Client: My target is an ABM domain-containing protein from Bacillota: MAIRKEKFTMIKVAAQNNIKADKIDEFIAIAKNLVAETRKYDAGCVRYELLQDVKNPQLLTMLEEWDDQEALNNHLLSQHFKDAMATFAGYLEKPGEINLYKTLA

The starting binder is a nanobody: EVQLVESGGGLVQPGRSLTLSCAASGFLFQYLTMGWYRQAPGKQRELVAAIGSRSSSYADSVKGRFTISRDNAKNSIYLQMNSLRPEDTALYYCAASLNYDLEEPDYWGQGTQVTVSS

Predicted complex (target, then binder):
Amino acid sequence: MAIRKEKFTMIKVAAQNNIKADKIDEFIAIAKNLVAETRKYDAGCVRYELLQDVKNPQLLTMLEEWDDQEALNNHLLSQHFKDAMATFAGYLEKPGEINLYKTLA
Amino acid sequence: EVQLVESGGGLVQPGRSLTLSCAASGFLFQYLTMGWYRQAPGKQRELVAAIGSRSSSYADSVKGRFTISRDNAKNSIYLQMNSLRPEDTALYYCAASLNYDLEEPDYWGQGTQVTVSS
């Protein structure tokens, strides 16, 4: 086995949210603002996309790519992220699921 | 901005069970890898168990006896400790990291004492 000294590895995130049926439009509006602020201000943001499940409109996912863990962590500590999360807390029907991945291929 | 508050420690007899709890404040709970470290007198602090969003891991010395779990609704993790032995006596710390592993935790609780003695 040969172990290389270093590989460039992006961090990918799938942050899945279960949104109350009567809050979907409000969530989307706030989430679009979060997308805009993240793309504008957060160094190392490669991708930040709001997705809606084609069969379940209450299931909304932020699909993200970051240069590295430090870039993601800076985003998580940003004021625009904190503000969005504080607002989203009232929109959730049940806890979501957040999964992090490194890219292998 | 993350604070970790442990509870559930105490004095128990060998063979008994105890459940430790750790609540995390703030919005970052689901991004955290969390877990439990312990430090017995005269020994180095050691990782006991860790839990991420879809995985958990255990030190060899506790496998089959301890179970880590998480409750996203309560922003909490738990350590169910069964079949306790005197060598499990230690100060147990909740730990959390924004990294995918718990090798260098970003946040620590103050610790809760577990003593297993006759």

Where do they meet?

Consultant: The site spans target helix residues, including Gln69, Asn73, Leu76 and Phe81, and strand residues, including Ile98 and Asn99. The nanobody's CDR1 covers the hydrophobic part, CDR2 hydrogen-bonds to target Asn99, and CDR3 meets target Gln69 and Asn73. Numbering is sequential along each chain. All structures and binding effects here are computed, not measured.

Client: What do R54H and N99D do?

Consultant: By the model, this mutant is more likely to bind, and it becomes the template, the best design so far. Binder Asp99 forms a salt bridge with target Lys5, where asparagine only grazed the helix, while binder His54 loses arginine's hydrogen bond to target Asn99. The charge pair may outweigh that loss, but neither substitution is tested alone.

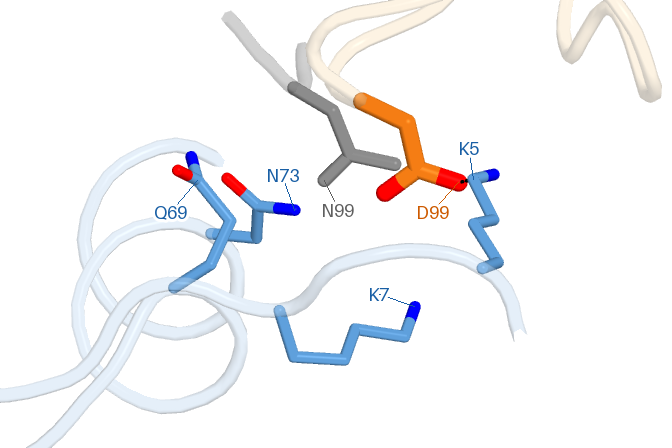
N99D near target Lys5, Gln69 and Asn73, with the old side chain gray, the new one orange and target residues blue. These views use one predicted model apiece and draw its polar contacts as dashes; the discussion ignores those that don't recur across predictions.

Client: And L32Y, S56A and D106L?

Consultant: Predicted binding is more likely, so all three enter the template. None of these positions had a lasting contact. Now binder Tyr32 hydrogen-bonds to target Asn73 and rests against target Leu76, binder Leu106 lies against target Gln69 and Asn73, and binder Ala56 stays uninvolved. The pose shifts, adding a hydrogen bond from binder Ser53 to the target Ile98 backbone but costing the salt bridge and some binder Phe27 contacts. Fuller coverage of the helix plausibly explains the gain.

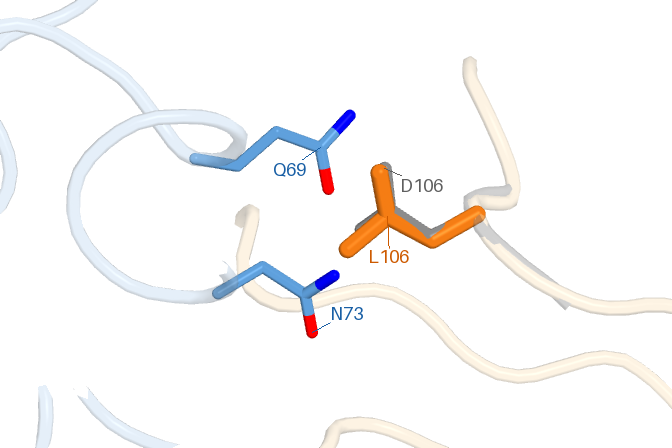
D106L beside target Gln69 and Asn73, with the old binder laid onto the new pose.

Client: What about S97R with Y107I?

Consultant: The model makes binding far less likely, so the template stays. Binder position 97 only brushes target Gln69 either way. Binder Tyr107 hydrogen-bonds to target Asn73, which isoleucine's side chain cannot do, and CDR2 also loses its hydrogen bonds to the target strand. Those losses probably matter.

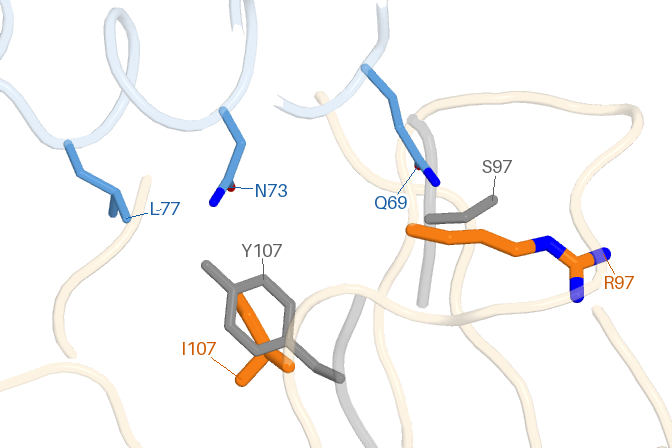
Y107I and S97R near target Gln69, Asn73 and Leu77.

Client: How do Q30N, D99L and E104N fare?

Consultant: This mutant is far less likely to bind, by the model. The shorter binder Asn30 hardly reaches target Ile98, which glutamine lay against. Binder position 99 trades target Gln69 for Ile11, and position 104 keeps its backbone hydrogen bond. Lost reach at 30 is one possible cause.

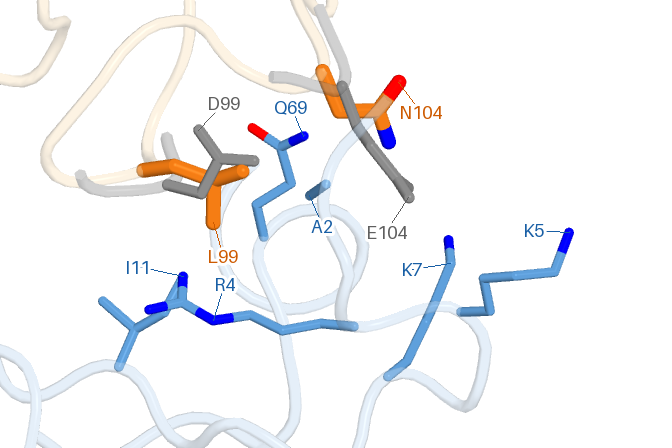
D99L and E104N near target Lys5, Ile11 and Gln69.

Client: Y32R, L98V and L106M?

Consultant: Binding is predicted to be far less likely, with no reliable pose to inspect. In the template, binder Leu98 nestles among target Gln69, Leu72, Asn73 and Leu76. Valine may underfill that space, while arginine at binder 32 would put charge beside target Leu76.

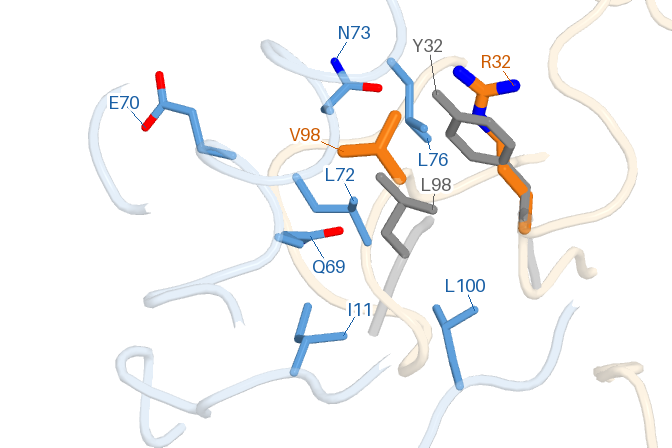
L98V and Y32R laid onto the earlier pose, near target Leu72, Asn73 and Leu76.

Client: What happens with Q30R and L106E?

Consultant: The model rates binding far less likely and cannot place the nanobody with confidence. Both substitutions introduce charge against neutral target residues, Ile98 for the first and Gln69 and Asn73 for the second, where shedding water may be costly.

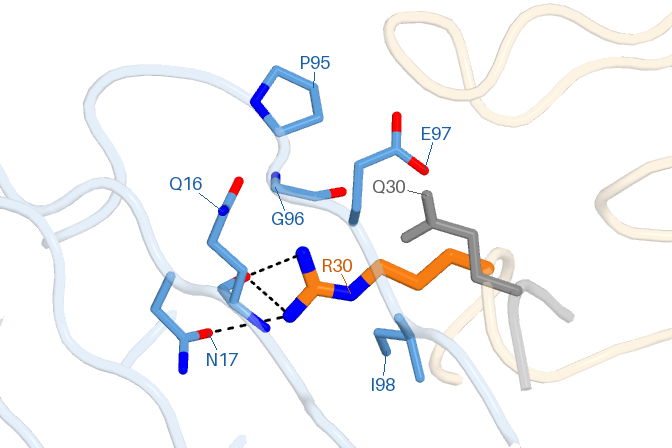
Q30R near target Gly96, Glu97 and Ile98.

Client: And L98Y, Y100W and L106F?

Consultant: Far less likely to bind, by the model, and the pose is uncertain. The template's two leucines fit against the target helix, and its Tyr100 against target Lys102. Three larger side chains may crowd those surfaces.

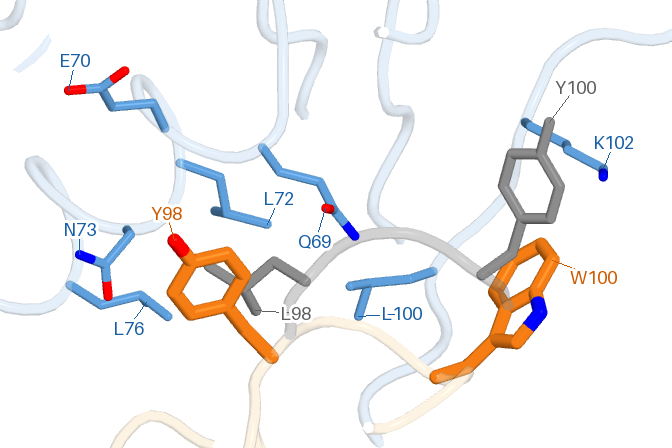
L98Y and Y100W near target Leu72, Leu76 and Lys102.

Client: How about G26H with Y100R?

Consultant: Predicted binding is far less likely, without a dependable structure. Binder Gly26 skims target Leu77 in the template, so histidine may lack room. Arginine at binder 100 could be repelled by target Lys102, which the tyrosine leaned on.

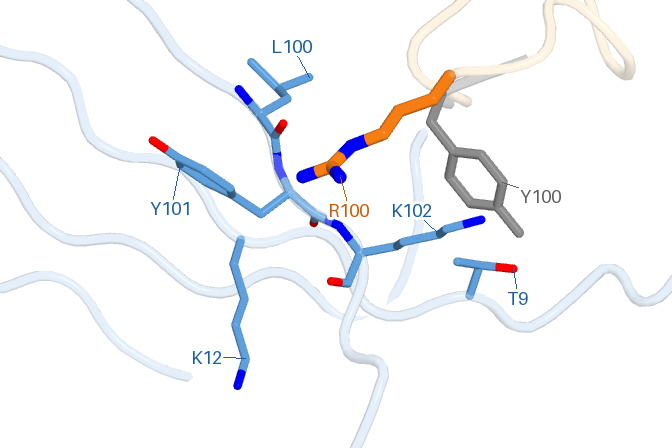
Y100R laid onto the earlier pose, near target Tyr101 and Lys102.

Client: What do L28Y, L98F and E103R give?

Consultant: A mutant that the model finds less likely to bind. In a shifted pose, binder Tyr28 adds target Ile98 to its contacts, and binder Phe98 adds target Ile11 and Leu100. However, binder Glu103 lay against target Lys5, whereas arginine sits near the like-charged target Lys102, which binder Tyr100 no longer contacts. Repulsion may outweigh the extra packing.

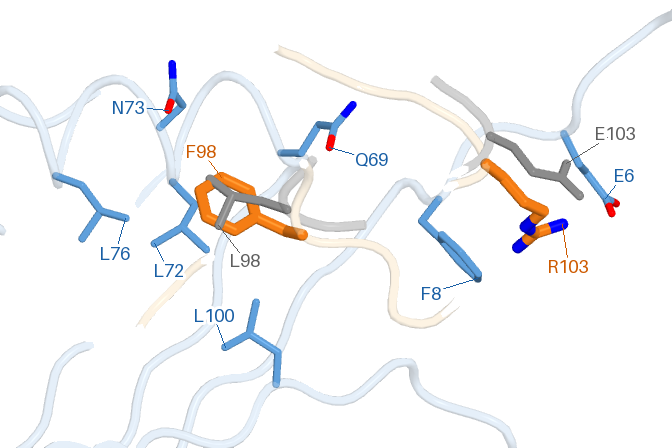
L98F and E103R near target Glu6, Leu72, Leu76 and Leu100.

Client: Y32W and Y107Q?

Consultant: By the model, binding is far less likely, and no trustworthy pose emerges. Both template tyrosines hydrogen-bond to target Asn73. Their replacements can form hydrogen bonds too, but probably not with the same geometry.

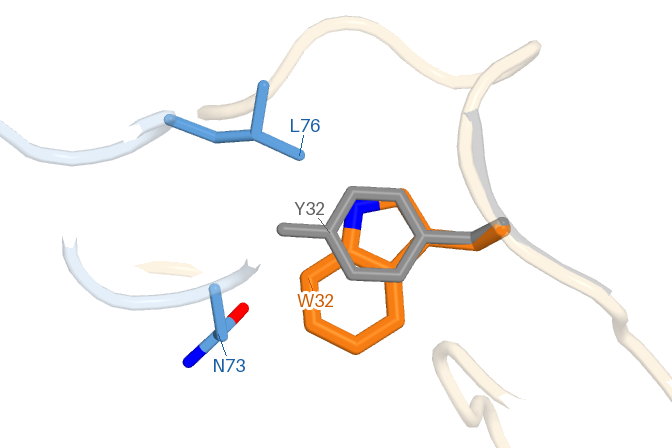
Y32W laid onto the earlier pose, beside target Asn73 and Leu76.

Client: And H54N with Y100Q?

Consultant: It comes out far less likely to bind in the prediction, its placement unresolved. In the current template, His54 hydrogen-bonds to target Asn99 and Tyr100 lies along target Lys102. The amides may not replace the surfaces those rings provide.

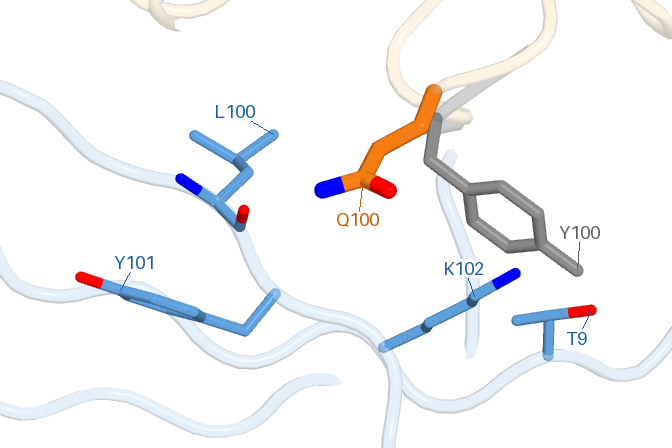
Y100Q laid onto the earlier pose, near target Tyr101 and Lys102.

Client: What about H54K and L106Q?

Consultant: Modelled binding is far less likely, again with no settled pose. A flexible lysine may not hold histidine's bond to target Asn99, and glutamine may cover target Gln69 and Asn73 less well than leucine.

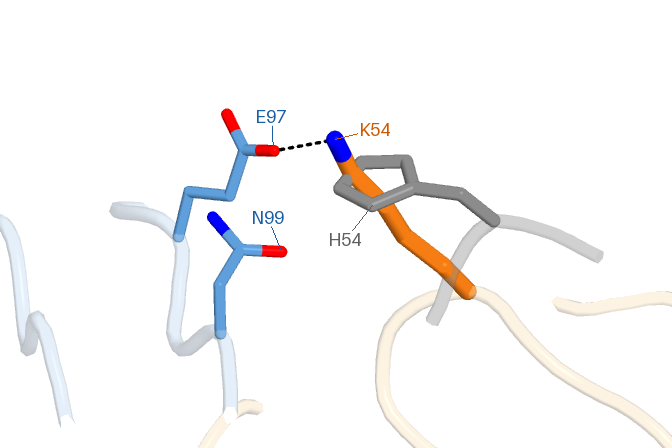
H54K beside target Glu97 and Asn99.

Client: How do Y32N and L98D fare?

Consultant: The model judges binding far less likely and offers no convincing arrangement. Both original side chains cover target Leu76. Asparagine probably falls short, and aspartate would bury a charge among target leucines.

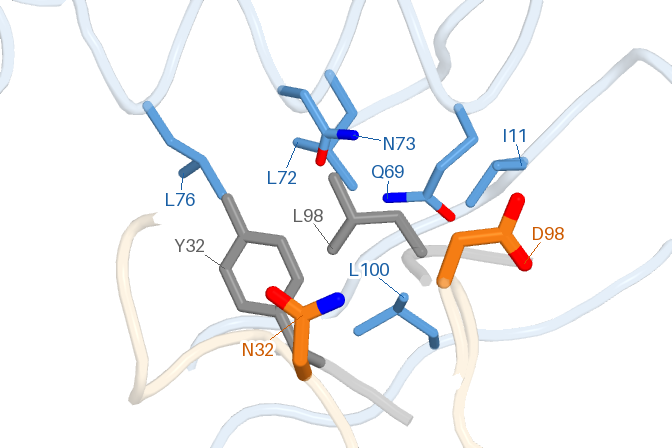
L98D and Y32N near target Leu72, Asn73 and Leu76.

Client: L98F with E104D?

Consultant: This pair is far less likely to bind, by the model. Binder Phe98 keeps leucine's neighbours and adds target Leu100, while binder Asp104 retains the backbone hydrogen bond to target Gln69. But position 98 loses its own backbone bond to that residue, as in the other L98F mutant, and binder His54 loses its bond to target Asn99. The ring may disturb how the loops sit.

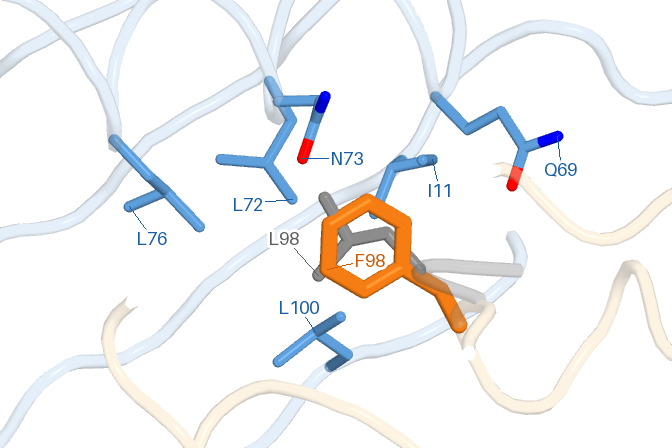
L98F among target Gln69, Leu72, Leu76 and Leu100.

Client: And L28A with S53N?

Consultant: The model finds this mutant more likely to bind, making it the template. Binder Ala28 keeps target Phe81 but releases Met85, and binder Asn53 preserves the hydrogen bond to the target Ile98 backbone. Binder Tyr31 gains target Val13, so perhaps CDR1 settles closer, though neither substitution can be credited alone.

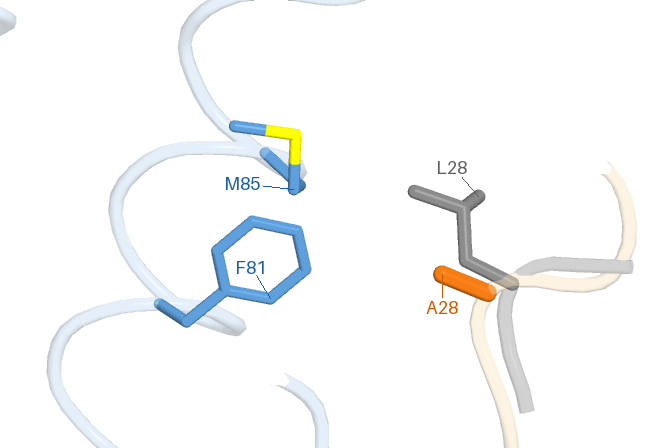
L28A beside target Phe81 and Met85.

Client: What do D99G and L106Y do?

Consultant: They make predicted binding less likely. Binder position 99 remains marginal, and binder Tyr106 adds target Glu70 to leucine's contacts, but binder Glu104 loses its backbone hydrogen bond to target Gln69. Added bulk or glycine's flexibility may unsettle CDR3.

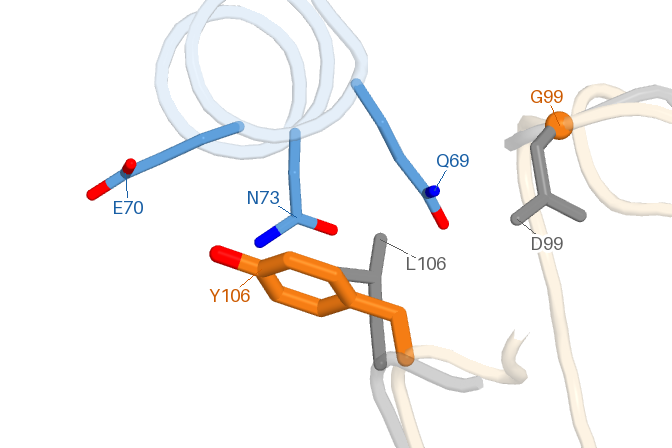
L106Y and D99G near target Gln69, Glu70 and Asn73.

Client: How about E104D and L106Q?

Consultant: Binding is far less likely, by the model. Binder Gln106 trades leucine's packing for a hydrogen bond to target Gln69, but binder positions 98 and 104 lose their backbone bonds to that residue. Binder Leu98 also leaves target Leu76, and binder Tyr107 no longer lies against target Asn73, suggesting a loosened CDR3.

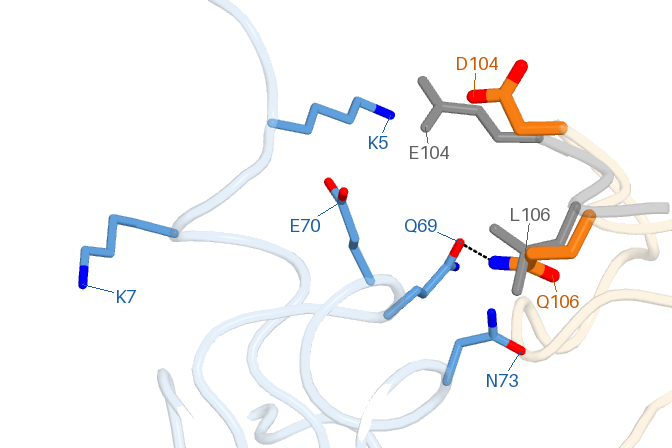
L106Q and E104D near target Lys5, Gln69 and Asn73.

Client: Which design is best overall?

Consultant: The one carrying L28A, L32Y, S53N, R54H, S56A, N99D and D106L. Its predicted interface is confident, and by the model it is far more likely to bind than the start: EVQLVESGGGLVQPGRSLTLSCAASGFAFQYYTMGWYRQAPGKQRELVAAIGNHSASYADSVKGRFTISRDNAKNSIYLQMNSLRPEDTALYYCAASLDYDLEEPLYWGQGTQVTVSS

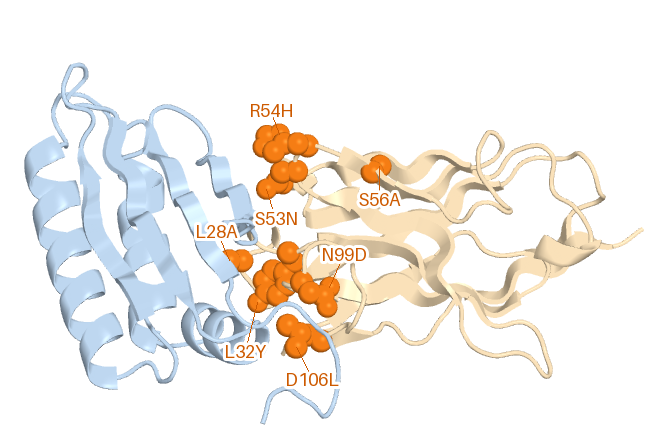
The final complex, with the target pale blue, the binder pale orange and side chains that differ from the start as orange spheres.

Client: So what does this target want?

Consultant: The predictions favor binder tyrosines at 32 and 107 hydrogen-bonding to target Asn73, binder leucines at 98 and 106 against the helix, and backbone bonds from binder 98 and 104 to target Gln69. On the hydrophobic patch around target Phe81 and Ile98, they favor the binder's aromatic Tyr31, with a small Ala28 and the reach of Gln30. The binder's polar Asn53 and His54 hold the strand at target Ile98 and Asn99.

They disfavor mutants with charge at binder 30, 32, 98 or 106, rings replacing those two leucines, or arginine near target Lys102. Because the substitutions come in groups, each preference is an inference, but extra packing repeatedly fails to compensate when backbone bonds to target Gln69 are lost.